Fitting a Helical Minibinder to an Anti-Sigma Factor Antagonist

The site on this anti-sigma factor antagonist from Micromonosporaceae poses a problem of mixed chemistry. Its helices expose hydrophobic side chains, while the adjoining loops set a phenylalanine among acidic residues. A binder has to cover the nonpolar surface without stranding those charges away from water or a partner.

The target sequence is: MKVSRTADRGALRLTPAGELDLATAEPLLAHVRTALAQRPDALVVDLREVTFCDSSGIGALLDAYALATAAGTAFRIDGPRPVIRRSMQITGVLGLLTG

The starting binder, 78 residues long, is: MSEKLLEIIISLIRNVEELGVENLSIEEAKYIQRVLERAKSKVEKEAEKNPDMTEEEEEEYLSDIDLVIDQLKKHILN

Folding the sequences together gives this model.
């Protein structure tokens, strides 16, 4: 899984590409841990290049939220495609992740 | 992870049933069907490795998922 990283005014933005699923959950979380080690003011996971996000993908995002919270770092997701956003809304996690 | 994963799956199927598949676009229904097909594989894998999950619990999870998948398929075809 490709994950691009950019920095902006104390925030770090991770832009994973492709599918968020069981195979990519731990690779994504490894990038999250590395980003949080830099102690940014905020961590943003930008989903604009994510094409599919299943239950394992949502689990990974909730784990990222928990890791950021434990580190005292503000967390949000950005830019989920419409069908992905809808599935998160129906699952009941969209509000928490978009905070 | 396994308990959280099941909670996510249960929330999705429960809330799709409460919403009604007729309130999904065809593209949304196709997407959610794909998510639920993957969820079945995850329930099966959890049942293999988790001694606390009974065969009855596994069958109930799979049956609940299949019910929603069937509703989505009918919606997509109409």
């Amino acid at each position: 899984m490709k994950v691009s990283r950019t920095a902006d005014r104390g925030a770090l933005r991770l832009t994973p590409a492709g599918e968020l699923d069981l195979a990519t959950a731990e690779p994504l979380l490894a990038h999250v841990r590395t980003a949080l080690a830099q102690r940014p003011d905020a961590l943003v996971v930008d989903l604009r290049e994510v094409t599919f996000c299943d239950s394992s993908g949502i689990g990974a995002l909730l784990d990222a939220y928990a890791l950021a919270t434990a580190a005292g770092t503000a967390f949000r997701i950005d830019g989920p495609r419409p069908v992905i956003r809808r599935s998160m809304q129906i699952t009941g996690v969209l509000g928490l992740l978009t905070g | 992870m396994s308990e959280k994963l099941l909670e996510i799956i249960i929330s999705l199927i429960r809330n799709v049933e409460e919403l009604g598949v007729e309130n999904l676009s065809i593209e949304e229904a196709k997407y959610i069907q794909r998510v639920l097909e993957r969820a079945k594989s995850k329930v099966e894998k959890e049942a293999e490795k988790n001694p606390d999950m009974t065969e009855e619990e596994e069958e109930e999870y799979l049956s609940d998922i299949d019910l929603v998948i069937d509703q989505l398929k009918k919606h997509i075809l109409n």

Every structure and binding outcome described here is computed rather than measured. Mutations are always in the binder, and each mutant is compared with the parent, the best design so far, which changes only when a mutant improves on it.

Here Asn15Glu/Arg38Asn is predicted to lower binding sharply. In the binder's second helix, Arg38 forms salt bridges with target Glu19, Asp21 and Asp54, which the short, neutral asparagine replaces with a hydrogen bond to Asp54. In the first helix, position 15 loses its hydrogen bond to the backbone of target Ile90. Both mutations make the binder more negative, probably a poor match for the acidic loops.

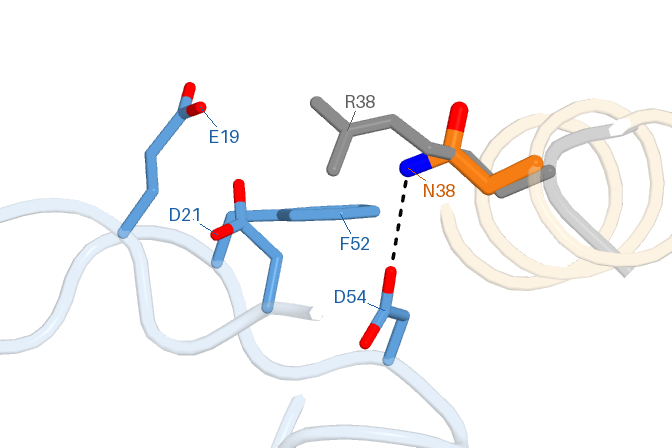
Arg38Asn beside target Glu19, Asp21, Phe52 and Asp54, with the old side chain gray, the new one orange and target residues blue. These views use one predicted model apiece and draw its polar contacts as dashes; the discussion ignores those that don't recur across predictions.

For binding to the target, Ile8Phe/Leu24Met is predicted to be very harmful. Binder Ile8 rests against target Ser55, Ile58 and Leu62, while the binder's loop residue Leu24 only grazes the site. The mutant cannot be placed reliably, so crowding by the phenyl ring is only a possible cause.

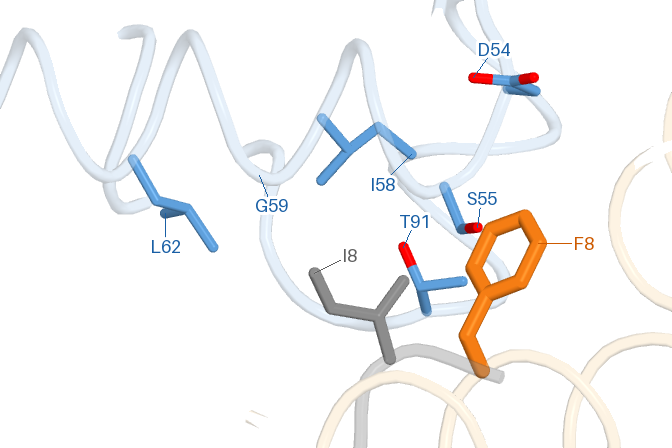
Ile8Phe near target Ser55, Ile58 and Leu62.

The mutant Lys4Arg/Glu27Lys/Tyr31Val is expected to bind far more loosely than the parent. Binder Tyr31 lies among target Phe52, Val83, Ile84 and Ser87 and hydrogen bonds to the backbone of Cys53. Valine has neither its reach nor its hydroxyl. No dependable complex emerges, and the charge reversal beside target Val83 or the new arginine may also contribute.

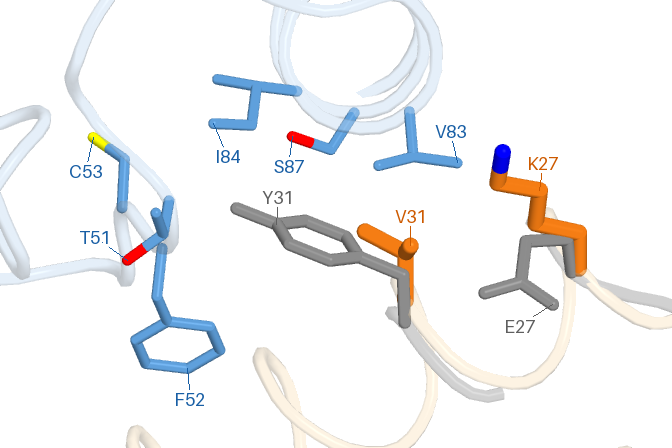
Tyr31Val and Glu27Lys, overlaid on the parent's pose, near target Phe52, Cys53 and Val83.

Following Met1Ser/Lys4Ile, predicted binding is enhanced, and this mutant becomes the parent. Position 4 gives up a salt bridge to target Asp63 and a hydrogen bond to the Gly59 backbone, and now merely brushes Leu62. Position 1 stays peripheral, and binder Ser11 trades packing against target Thr91 for a hydrogen bond to its backbone. These contacts do not readily explain the gain.

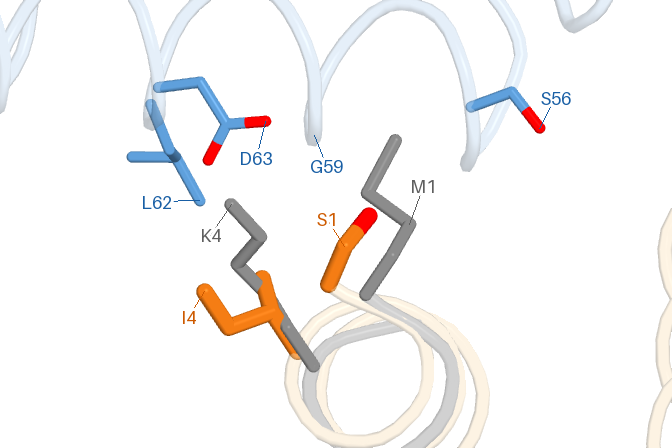
Lys4Ile and Met1Ser near target Gly59, Leu62 and Asp63.

Here Ile9Thr/Leu12Tyr greatly lowers modelled binding. Position 9 remains marginal, but position 12 moves from target Ile90 to Ser87 and Thr91. Binder Ile8 and Leu19 lose their respective contacts with target Leu62 and Ile90, suggesting that the bulky tyrosine unsettles the first helix.

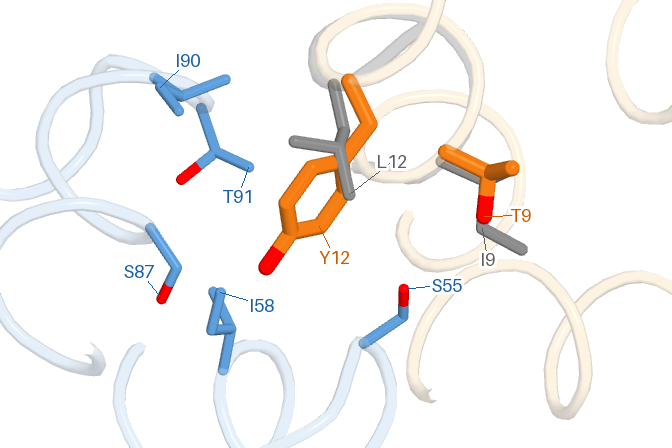
Leu12Tyr and Ile9Thr near target Ser55, Ser87, Ile90 and Thr91.

For predicted binding, Leu24Phe/Arg34Glu is severely damaging. The phenylalanine settles against target Arg86 and Ile90, but position 34 loses its salt bridge to target Glu19. The bridges from binder Glu28 to target Arg86 and from binder Arg38 to target Asp54 also disappear. Placing an acid beside acids plausibly outweighs the added nonpolar contact.

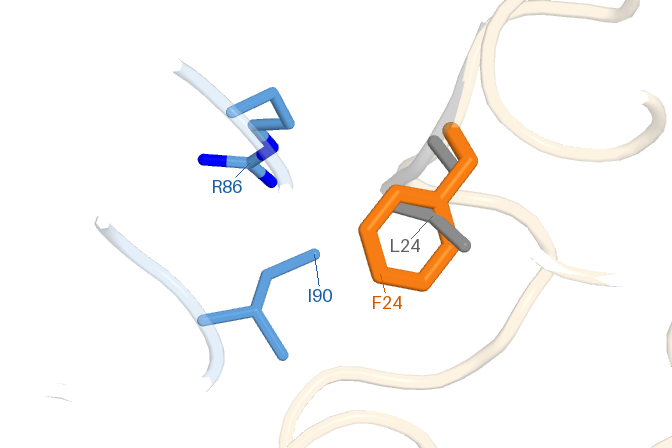
Leu24Phe beside target Arg86 and Ile90.

The mutant Ile8Asn/Leu12Ile/Arg34His is computed to be a much weaker binder than the parent. Its bound arrangement is uncertain, but the parent's contacts suggest two liabilities: a polar amide facing target Ile58 and Leu62, and a mostly neutral histidine replacing the partner of target Glu19.

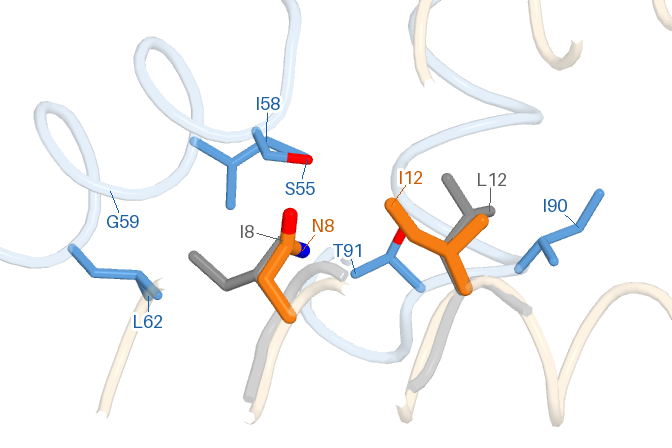
Ile8Asn and Leu12Ile, overlaid on the parent's pose, near target Ile58, Leu62 and Ile90.

Following Ile8Glu/Arg38Ser/Ala47Gly, predicted binding is reduced. The glutamate touches target Ile58 and Thr91 but leaves Ser55 and Leu62. The serine hydrogen bonds to target Asp54 without replacing the arginine's salt bridges. Both changes appear to mismatch their surroundings, while glycine, outside the interface, may loosen the second helix.

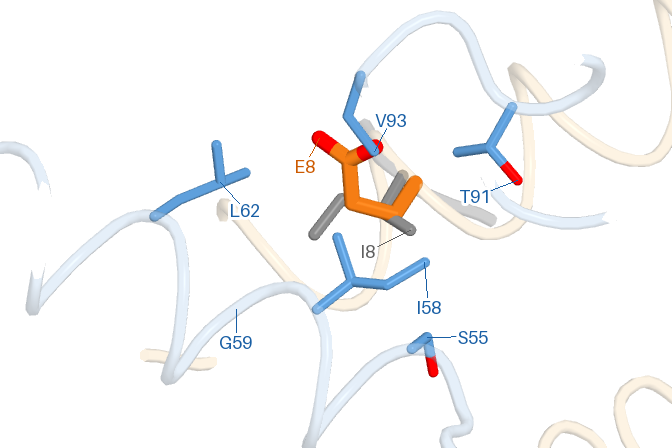
Ile8Glu near target Ile58, Leu62 and Thr91.

Here Ile9Ser/Asn15His/Tyr31Trp is predicted to weaken binding greatly. No trustworthy placement is found. Tryptophan is aromatic, but it is larger than tyrosine and lacks the hydroxyl, so it may fit poorly beside target Cys53. The histidine could also disturb the hydrogen bond to target Ile90.

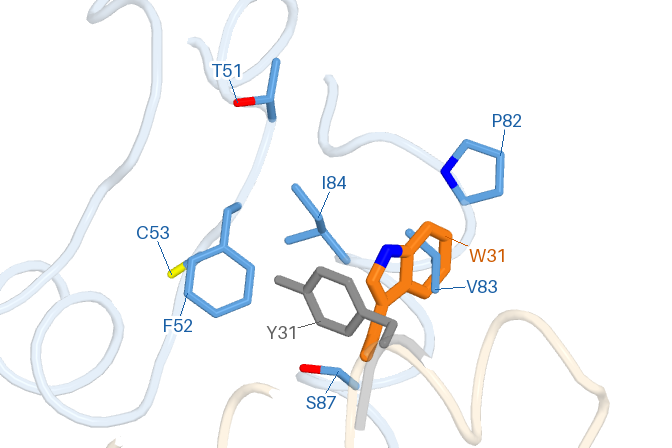
Tyr31Trp, overlaid on the parent's pose, near target Phe52, Cys53, Val83 and Ile84.

For binding to the target, Glu27Phe/Glu28Leu/Tyr31Leu is expected to be highly detrimental. The mutations remove the groups that pair with target Arg86 and the Cys53 backbone, and the complex is left unresolved. Extra hydrophobicity apparently cannot stand in for specific polar contacts and shape.

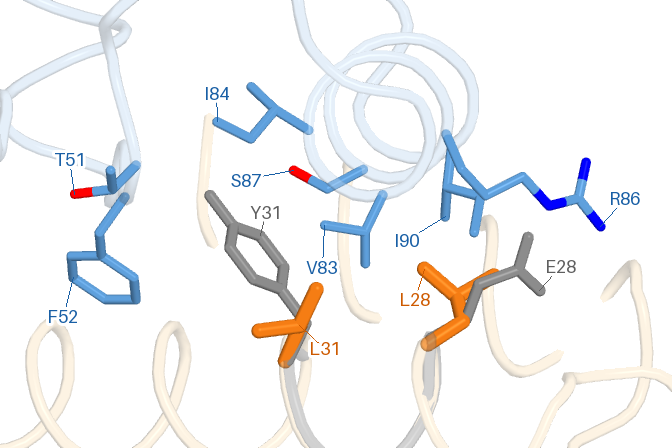
Tyr31Leu and Glu28Leu, overlaid on the parent's pose, near target Phe52, Val83 and Arg86.

The mutant Ile4Leu/Asn23Ser/Val35Ile is predicted to bind about as well as the parent, which is retained. The leucine reaches target Gly59 and Leu62, while loop position 23 loses a backbone hydrogen bond to target Arg86. Position 35 still meets target Phe52 and Asp54, so there seems to be room for another methyl group.

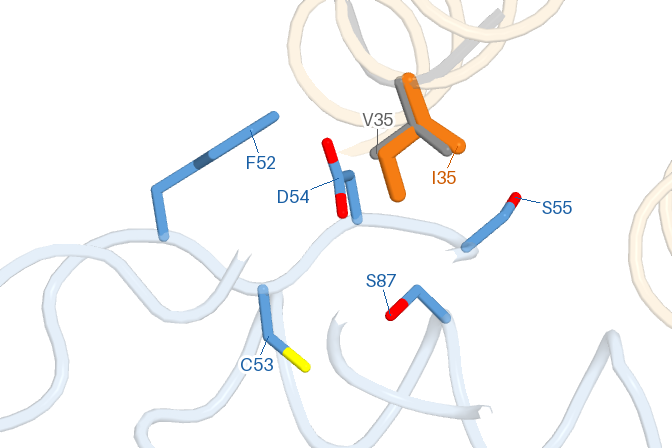
Val35Ile beside target Phe52 and Asp54.

Following Leu5Ser/Lys42Tyr, computed binding is essentially unaltered, and neither mutation is kept. Binder Lys42 has a salt bridge to target Asp54 and a hydrogen bond to Ser56. Tyrosine lies against both and hydrogen bonds to target Asp54 and the Leu22 backbone. These gains may offset the lost charge and the serine's fainter contact with target Ser55.

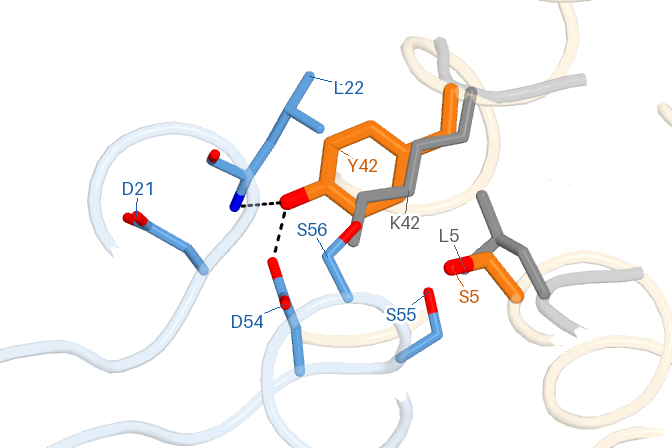
Lys42Tyr and Leu5Ser near target Leu22, Asp54, Ser55 and Ser56.

Here Arg34Tyr/Arg38Lys lowers predicted binding steeply. Both arginines facing the acidic loops are gone, and no reliable complex results. Lysine preserves one charge, but probably cannot span several carboxylates as the broad guanidinium group does, although its effect cannot be separated from the tyrosine's.

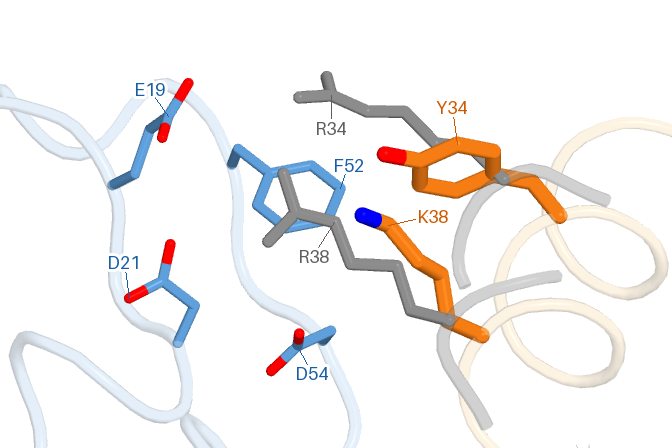
Arg38Lys and Arg34Tyr near target Glu19, Asp21, Phe52 and Asp54.

For predicted binding, Glu7Ser/Asn15Gly/Lys42Phe is beneficial, and this mutant becomes the parent. The glycine gives up the hydrogen bond to target Ile90, the phenylalanine loses the lysine's contacts, and position 7 stays out of steady contact. Elsewhere, binder Leu5, Ser11 and Arg38 settle against target Ser56, Thr91 and Asp54, respectively, though Ser11 loses its hydrogen bond. The helices may seat slightly differently, but no single mutation can be credited.

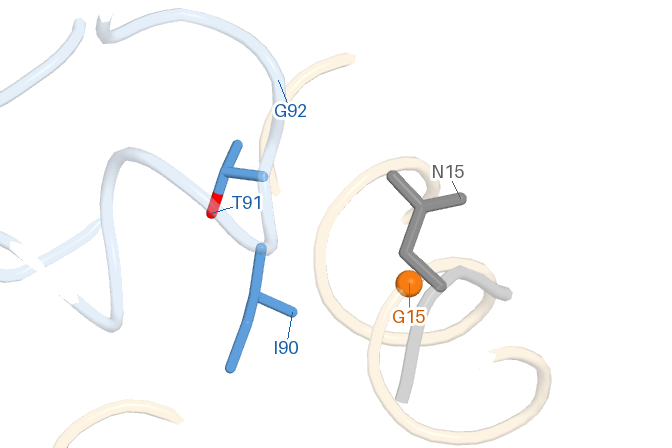
Asn15Gly beside target Ile90, Thr91 and Gly92.

The mutant Leu5Asn/Tyr31Leu/Arg34Ser is expected to hold the target far more weakly than the parent does. It has no well-defined bound position. Removing both the ring beside target Phe52 and the charge beside Glu19 probably undermines the second helix's grip, and the contact with target Ser56 may suffer too.

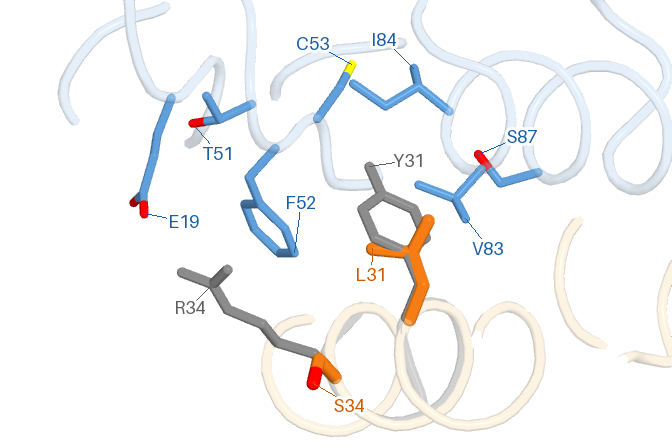
Tyr31Leu and Arg34Ser, overlaid on the parent's pose, near target Glu19, Phe52 and Cys53.

Following Ile8Leu/Glu27Ile, modelled binding is about the same, and the parent stays. Leucine loses target Ser55 but keeps Ile58 and Leu62, suggesting that this patch accepts either aliphatic isomer. Position 27 now only skims target Val83.

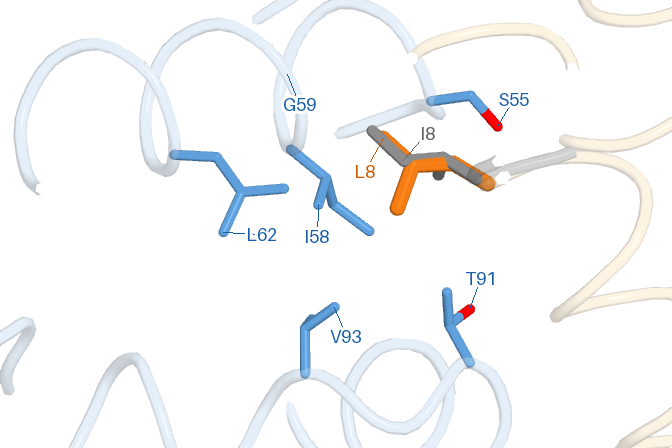
Ile8Leu near target Ser55, Ile58 and Leu62.

The best design overall carries Met1Ser/Lys4Ile/Glu7Ser/Asn15Gly/Lys42Phe. It is predicted to bind better than the starting design, through a confidently modelled interface.

Its sequence is: SSEILLSIIISLIRGVEELGVENLSIEEAKYIQRVLERAKSFVEKEAEKNPDMTEEEEEEYLSDIDLVIDQLKKHILN

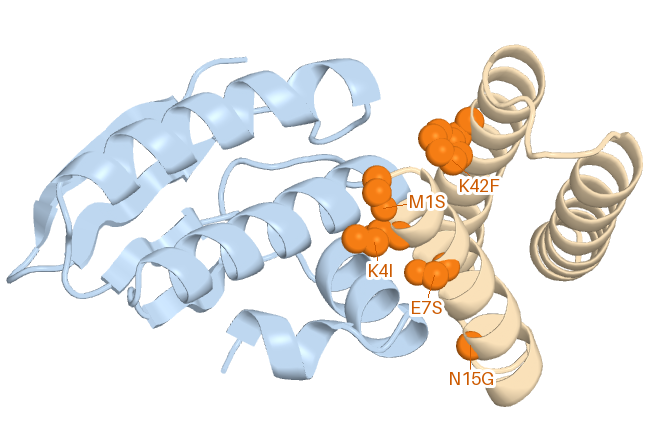
The final complex, with the target pale blue, the binder pale orange and side chains that differ from the start as orange spheres.

Because every mutant combines changes, the needs of individual positions are inferred. On the binder's second helix, the predictions favor tyrosine at 31, lying between target Phe52 and the Val83 helix and hydrogen bonding to the Cys53 backbone. They favor arginines at 34 and 38 against target Glu19, Asp21 and Asp54, valine or isoleucine at 35, and, less certainly, glutamate at 28 opposite target Arg86. On the first helix, they favor isoleucine or leucine at 8, against target Ile58 and Leu62.

Binder positions 4, 15 and 42 can give up their polar contacts and are reasonable places to explore. The predictions argue against polar or aromatic residues at 8, a bulky ring at 12, replacing Tyr31, and removing either arginine from the face that meets the acidic loops.